# Fitting a minibinder to the surface of CcmA

A tyrosine stood out on the strands of the binding site, offering both an aromatic ring to pack against and a hydroxyl for hydrogen bonding. It belonged to the target, the cell shape determination protein CcmA from Bacillota, against which a 76-residue minibinder was varied. All structures and binding effects described here were computed rather than measured, and they may be mistaken.

Target sequence: MSVRTITEDTVIDNICYDDLIVTSGANVTLKGTLYGNVDVKDNSHFQLNGIMRGNLFVSGSATAEITGSIFADEILDSGRLTIYGLVTSKSGPYHANMRPGAYVNMILH

Starting binder sequence: MSEDDRRFYERAKSAAERAQRILDEGGDRMAYALETLIDVAREFMRQLEEGKLTPRSGENAANALESALEILEEAA

Predicted complex (target, then binder):
Amino acid sequence: MSVRTITEDTVIDNICYDDLIVTSGANVTLKGTLYGNVDVKDNSHFQLNGIMRGNLFVSGSATAEITGSIFADEILDSGRLTIYGLVTSKSGPYHANMRPGAYVNMILH
Amino acid sequence: MSEDDRRFYERAKSAAERAQRILDEGGDRMAYALETLIDVAREFMRQLEEGKLTPRSGENAANALESALEILEEAA
């Protein structure tokens, strides 16, 4: 597993086994399946329409939207994260830091 | 369970069955990805049974599951 730094607008529509660093204002859309962590920073946007297994970190100047499904042990949102999809953990309930404006209809405590 | 939730449930079940068939036939190349998709589908079915999803989130989750499965099927 490697780290992929993405600095320009990108659509990922296949199977990705990398950790992602989304930066430099890039807009990244994931339509396929991702096995790795995602760190969204520097005024960038991460759009999850597919399925992700890994942790999601959204920095204070960044945004993310989840319309698909995420299996995560940890979601840290210091920016603006909006969830319209499924949020879950394979080994049980998960805990996330959520901000005003996030829309969650999953099991959260 | 609403009629929409019942349809989402059947879509999730179908996706899980299709993914399991590929996993049984293809073996190791995409095993982790297919197992993850099956796990997501079964959790989606469980949350539907518990009435925990809005119609918007249900439709979004079903669409994402099917789209991810189609990518895996094309790769298989």

The binder's second helix lay across that tyrosine, Tyr35, and the target's Ile51, Arg53, Phe71 and Leu86. Its third helix ran mainly along the adjoining target loops. Each candidate was made from the working design, the best sequence up to that point.

## Candidate 1

Glutamate was put in place of Ile71, which lay in the binder's third helix against target Asp13 and Asn14. The mutation was predicted to destabilize binding and was dropped. No reliable pose emerged, so a penalty for bringing a negative charge near Asp13 in this design could only be conjectured.

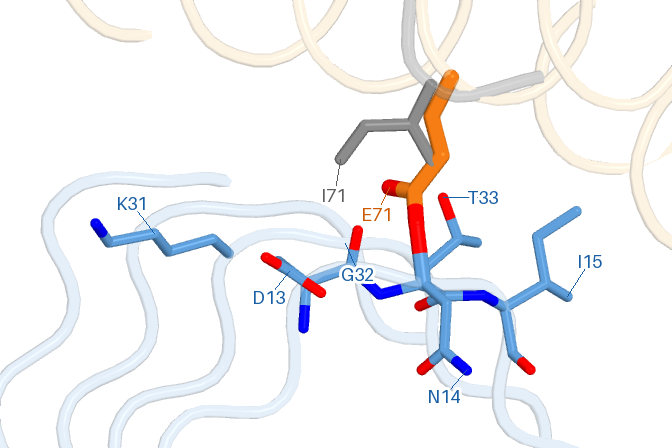
Glutamate (orange) in place of Ile71 (gray), with target residues including Asp13, Asn14 and Ile15 (blue). Dashes in these pictures mark polar contacts in a single prediction; the discussion ignores those that don't recur across predictions.

## Candidate 2

Lysine was tried in place of Ser57, a third-helix residue that hydrogen-bonded to the backbone of target Tyr84 and touched target Asn105. In silico, affinity declined relative to the working design. The variant could not be placed with confidence, but a long side chain plausibly lacked room so near the target's backbone.

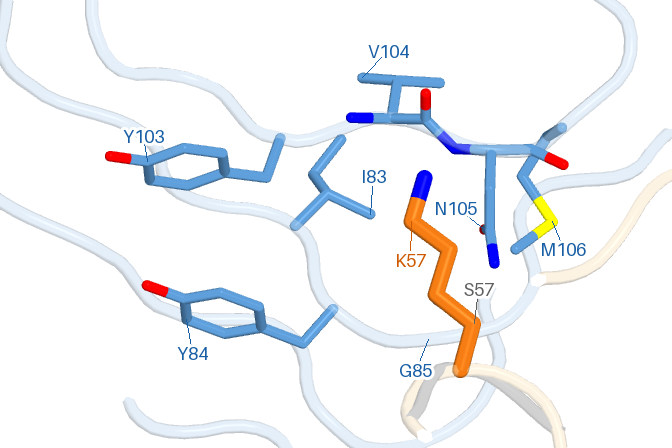
Lysine in place of Ser57, laid onto the earlier pose beside target Tyr84, Gly85 and Asn105.

## Candidate 3

Asparagine went in place of Ser57, the same partner of target Tyr84 and Asn105. Given this mutation, the candidate was expected to fall short of the working design. Its pose was uncertain too, and the result suggested that even a modestly larger polar group could not stand in for serine.

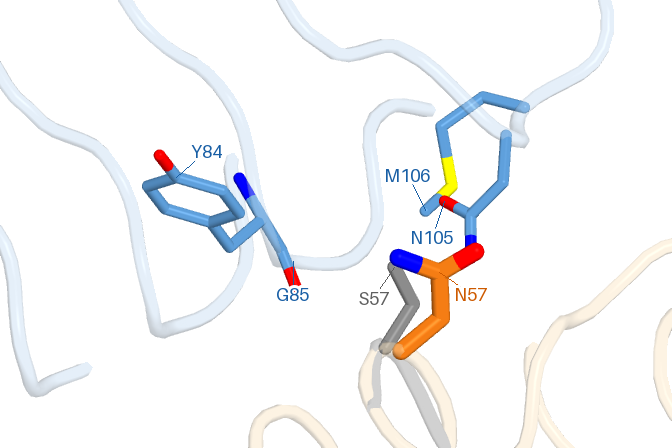
Asparagine in place of Ser57, laid onto the earlier pose beside target Tyr84, Gly85 and Asn105.

## Candidate 4

Glutamate was introduced in place of Ala33, a second-helix residue that rested on target Tyr35 and hydrogen-bonded to it through its own backbone. The predicted interaction was greatly reinforced, and this became the working design.

Glu33 still touched Tyr35 but also reached target Tyr17, forming a hydrogen bond that probably contributed to the gain, since a carboxylate pairs well with a tyrosine hydroxyl. Elsewhere, binder Gln47 and Ser57 gained hydrogen bonds to the target's backbone, while binder Ile71 left target Asp13 and Asn14.

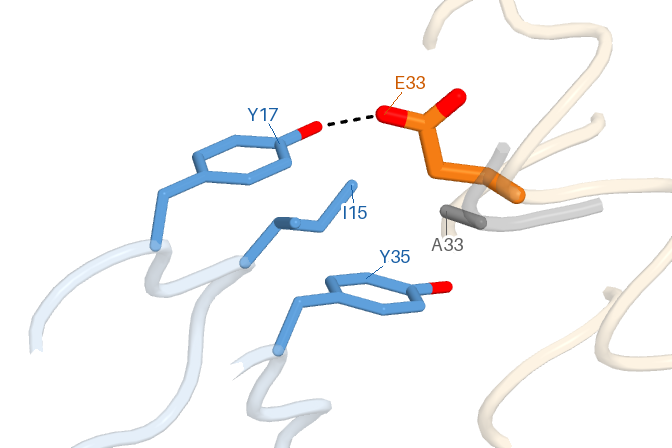
Glutamate in place of Ala33, with target Ile15, Tyr17 and Tyr35.

## Candidate 5

This candidate carried phenylalanine in place of Leu37, in the second helix, and proline in place of Lys52, in the following loop. The old residues only grazed target Ile51 and Leu108, respectively. Computed affinity came out far behind the working design, with no dependable pose. The ring may have crowded the interface, or proline may have distorted the loop.

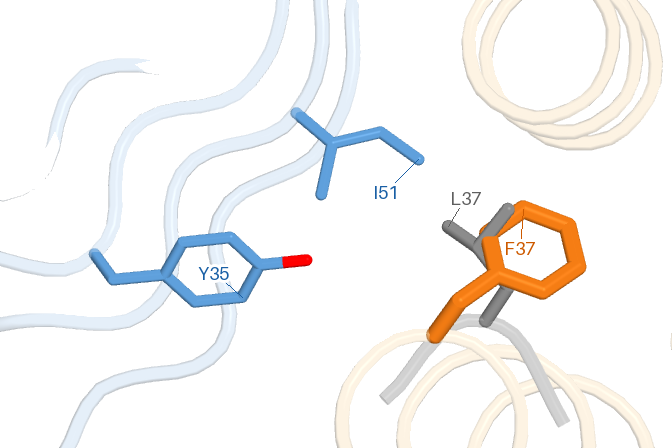
Phenylalanine in place of Leu37, with target Tyr35 and Ile51.

## Candidate 6

Tryptophan in place of Glu33 was combined with tyrosine in place of Phe44. The glutamate had engaged target Tyr17 and Tyr35, and the phenylalanine, farther along the second helix, target Leu86. The computed verdict was strongly destabilizing, and the binder found no convincing position. Losing the carboxylate was a likely cost, though its effect could not be separated from that of the added hydroxyl.

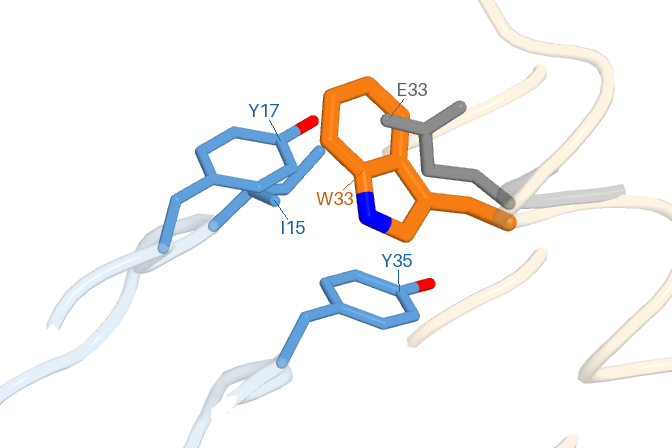
Tryptophan in place of Glu33, laid onto the earlier pose beside target Ile15, Tyr17 and Tyr35.

## Candidate 7

Glutamine was put in place of Ala61, a third-helix residue that scarcely reached target Thr67, Ser69 and Leu86. Modelled affinity declined, and alanine stayed.

Gln61 nevertheless hydrogen-bonded to target Ser69 and the backbone of target Thr67 and Gly68. Meanwhile, binder Gln47 lost its bond to target Val87, and binder Arg56 left target Tyr84. The new bonds perhaps failed to repay those losses and the cost of stripping water from an amide.

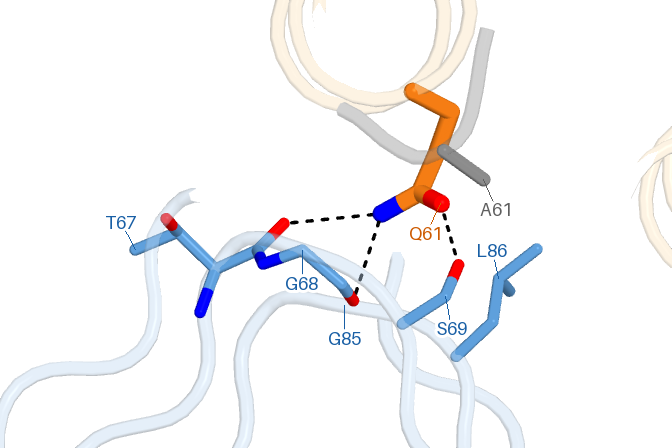
Glutamine in place of Ala61, with target Thr67, Gly68, Ser69 and Leu86.

## Candidate 8

The second helix received alanine in place of Val40 and leucine in place of Glu43. Valine had sat against target Ile51 and Phe71, and glutamate against target Phe71 and Thr88. Given both mutations, binding was expected to fall far short of the working design. No trustworthy pose was obtained. Trimming valine may have removed useful nonpolar packing, but either mutation could have been responsible.

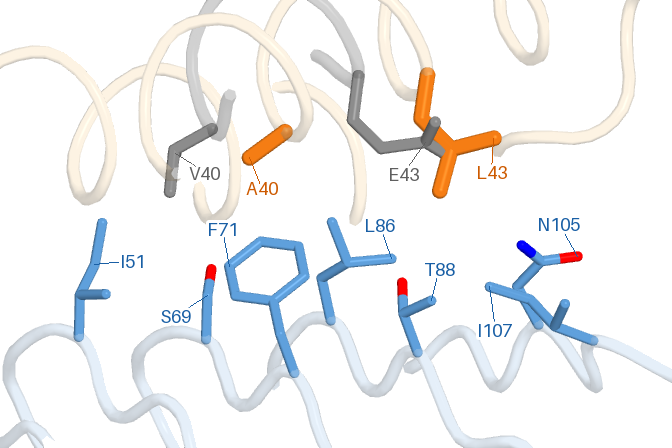
Alanine in place of Val40 and leucine in place of Glu43, with target Ile51, Phe71 and Thr88.

## Candidate 9

Threonine went in place of Glu43, the neighbor of target Phe71 and Thr88, and phenylalanine in place of Arg56, which leaned from the third helix onto target Tyr84. Together they severely undermined the predicted interaction.

The binder shifted, with Phe56 meeting target Met98 and Thr43 only brushing target Asn105. Binder Gln47 lost its hold on target Leu86 and Val87, suggesting that the new placement cost more than the aromatic contact supplied.

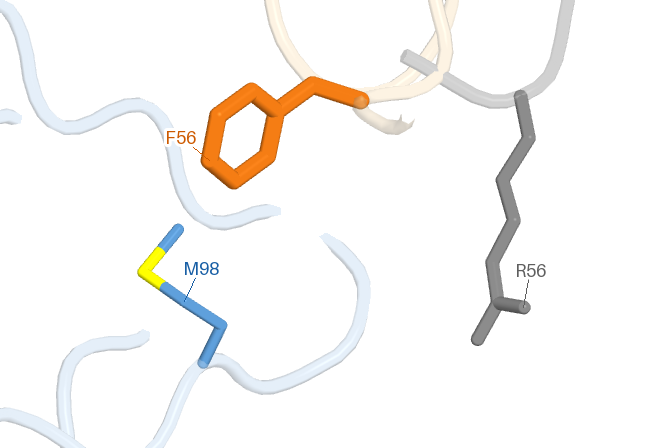
Phenylalanine in place of Arg56 near target Met98, with the old binder laid onto the new pose.

## Candidate 10

Tyrosine was tried in place of Ser57, which by now hydrogen-bonded to the backbone of target Gly85 and His109. Set against the working design, predicted affinity came out far behind.

The ring lay against target Tyr84, Gly101 and Ala102 without reproducing serine's bonds, and binder Val40 parted from target Phe71. As with lysine and asparagine, the position seemed to suit a smaller side chain.

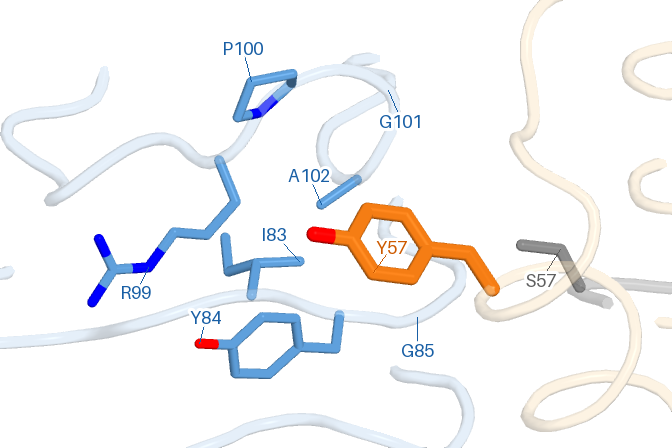
Tyrosine in place of Ser57, with target Tyr84, Gly85, Gly101 and Ala102.

## Candidate 11

Valine in place of Gln47 was paired with isoleucine in place of Ala61. The glutamine, in the second helix, had touched target Leu86 and bonded to the backbone of target Val87, while the alanine skimmed target Thr67, Ser69 and Leu86. The pair was predicted to stabilize binding, and both were carried forward.

In a shifted pose, Val47 met target Tyr103, Ile61 covered target Gly68 and Gly85, and binder Glu43 hydrogen-bonded to target Asn105. Glycines leave room for an incoming side chain, and a nonpolar one may have suited that space better than glutamine had. Neither mutation, however, was tested alone.

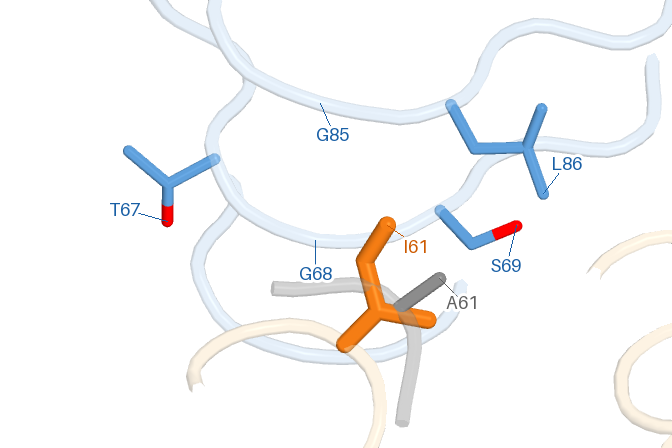
Isoleucine in place of Ala61, with target Gly68, Ser69, Gly85 and Leu86.

## Candidate 12

Glutamate was again put in place of Ile71, which now rested on target Ile15. In silico, affinity improved, and the mutation joined the working design.

Glu71 lay along target Asn14 and Ile15 and hydrogen-bonded to the latter's backbone. The same mutation had been unfavorable in the starting design, so the intervening changes had presumably positioned the helix where the carboxylate could find a partner.

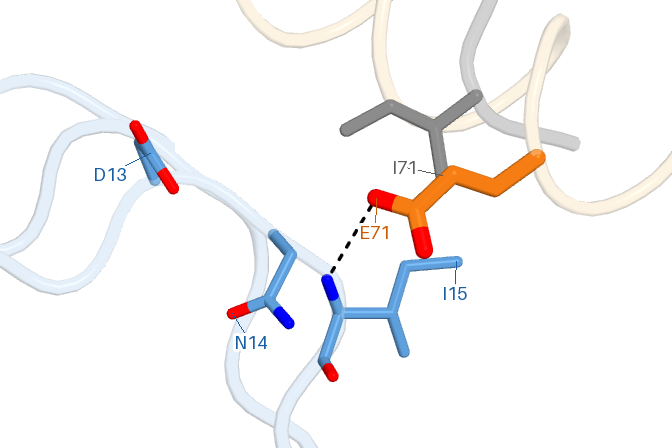
Glutamate in place of Ile71, with target Asp13, Asn14 and Ile15.

## Candidate 13

Alanine went in place of Leu65, a third-helix residue in contact with target Ile51. Given this mutation, the candidate was expected to bind less well than the working design. Ala65 hardly reached Ile51, and binder Phe44 lost touch with target Leu86, which pointed to poorer hydrophobic packing as the cause.

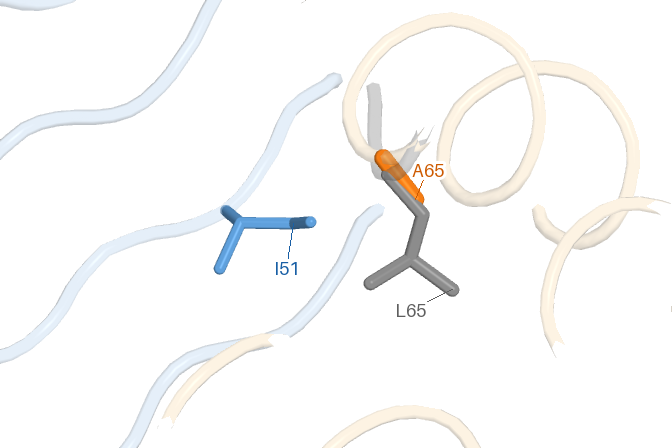
Alanine in place of Leu65, with target Ile51.

## Candidate 14

Leucine was introduced in place of Phe44, which lay against target Leu86. The predicted strength of the interaction was essentially undisturbed, and phenylalanine was retained. Leu44 kept the same contact, so an aliphatic side chain apparently served as well as a ring.

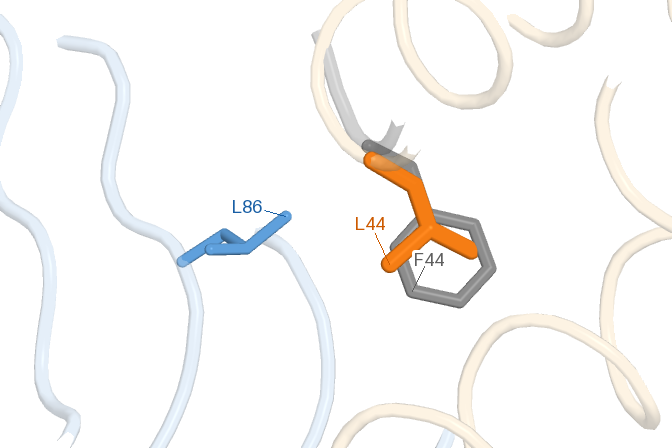
Leucine in place of Phe44, with target Leu86.

## Candidate 15

Leucine in place of Phe44, beside target Leu86, was combined with alanine in place of Asn60. That third-helix asparagine had touched target Asn49 and hydrogen-bonded to target Thr67. Computed affinity came out about even, and neither mutation was kept.

Leu44 still met Leu86, whereas Ala60 gave up the hydrogen bond. Binder Arg56 came to rest on Thr67, possibly compensating.

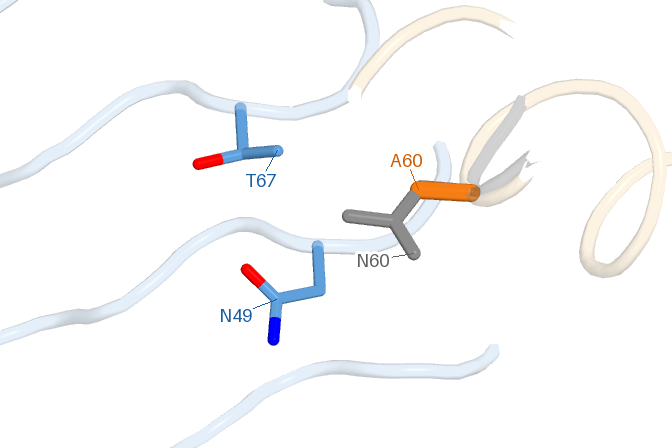
Alanine in place of Asn60, with target Asn49 and Thr67.

## Candidate 16

Alanine in place of Asn60, the partner of target Asn49 and Thr67, was then tried alone. The predicted effect on binding was about neutral, and the working design stood. Ala60 made only glancing contact, while binder Arg56 and Ser57 settled against Thr67. The asparagine's hydrogen bond therefore appeared dispensable.

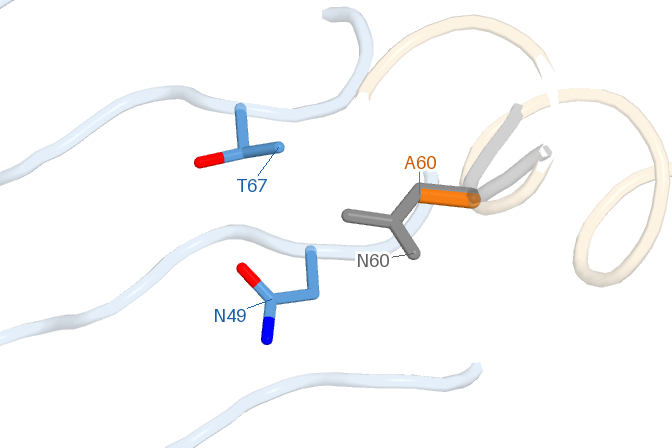
Alanine in place of Asn60, beside target Asn49 and Thr67.

## Candidate 17

Proline in place of Thr54 accompanied alanine in place of Leu65. The threonine, in the binder's loop, had lightly touched target Pro100 and Gly101, and the leucine had rested on target Ile51. With both mutations, the modelled interaction was greatly undermined.

Pro54 made no lasting target contact, Ala65 scarcely reached Ile51, and binder Ser57 lost its bond to the backbone of target Tyr84. Because Ala65 alone had cost less, proline probably added harm, perhaps by constraining the loop leading to Ser57.

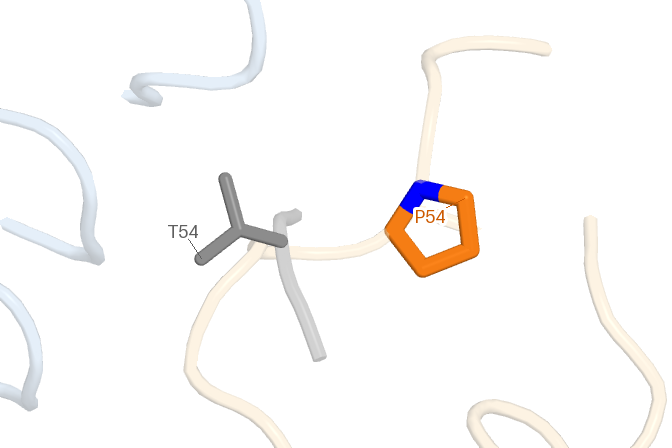
Proline in place of Thr54, with the old binder laid onto the new pose and no target residue close enough to draw.

## Candidate 18

Glutamate was put in place of Asp39, a second-helix residue lying against target Phe71. In silico, affinity was on par with the working design, which kept its aspartate.

The longer side chain held on to Phe71 and formed a salt bridge with target Arg53. Binder Phe44, Val47 and Leu53 all lost contact with target Leu86, however, which may have cancelled any benefit.

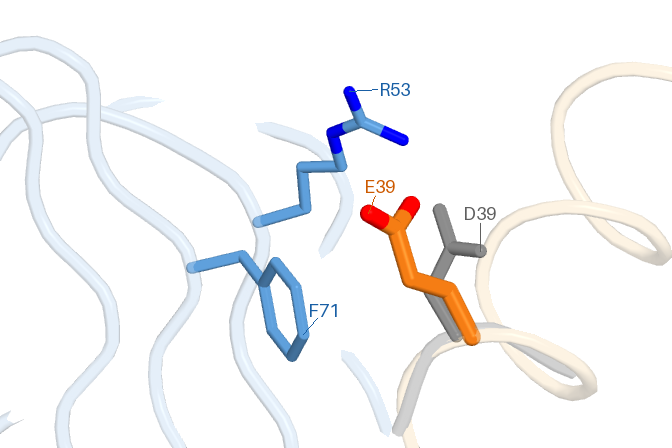
Glutamate in place of Asp39, with target Arg53 and Phe71.

## Candidate 19

Lysine went in place of Glu49, a second-helix residue with no persistent target contact. Given this charge reversal, the candidate was expected to fall short of the working design.

Lys49 made no persistent contact either, so local contacts did not explain the result. Other contacts rearranged, with binder Phe44 and Val47 leaving target Leu86, suggesting an indirect effect.

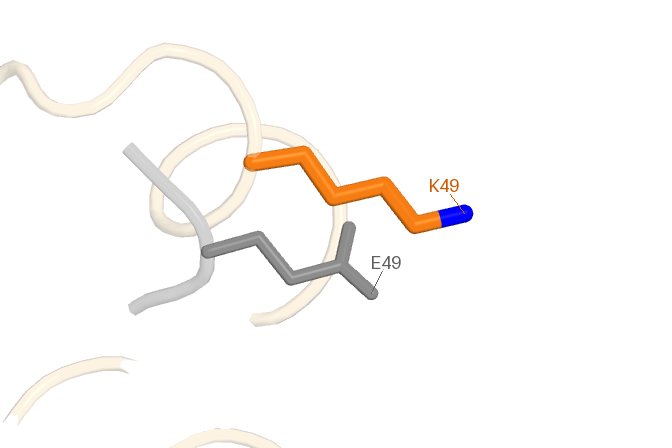
Lysine in place of Glu49, with no target residue close enough to draw.

## What the predictions favored

The best design was candidate 12, with glutamate in place of Ala33, valine in place of Gln47, isoleucine in place of Ala61 and glutamate in place of Ile71. It was predicted to bind far better than the starting design, through a confidently modelled interface.

Final binder sequence: MSEDDRRFYERAKSAAERAQRILDEGGDRMAYELETLIDVAREFMRVLEEGKLTPRSGENIANALESALEELEEAA

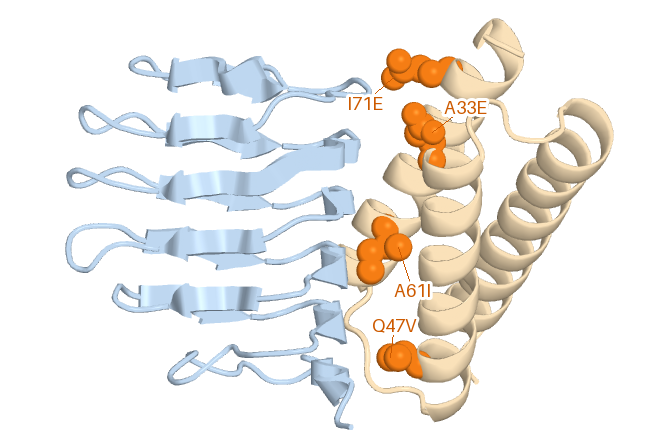
The final complex, with the target in pale blue, the binder in pale orange and the side chains that differ from the start as orange spheres.

The predictions favored a nonpolar center. Binder Val40 and Leu65 covered target Ile51, while binder Phe44, Val47, Leu53 and Ile61 gathered around target Leu86. Position 65 needed more bulk than alanine, and position 44 accepted either phenylalanine or leucine. The evidence for Val47 and Ile61 applied only to the pair.

Around that center, the predictions favored well-placed polar groups. Binder Glu33, reaching target Tyr17 and Tyr35, gave the largest gain, beside the untested contacts of binder Tyr32 and Thr36 with target Tyr35 and Arg53. Binder position 57 did best with a small serine bonded to the target's backbone, and glutamate at 71 helped only in the later design, where it reached the backbone of target Ile15.

The predictions argued against larger residues at binder position 57, glutamine at 61 and lysine at 49. Loop prolines at 52 and 54 were also suspect, though both were tried only alongside other mutations. Added hydrogen bonds or salt bridges were not enough in themselves, and the favored binder combined them with close nonpolar packing over the target's Ile51 and Leu86.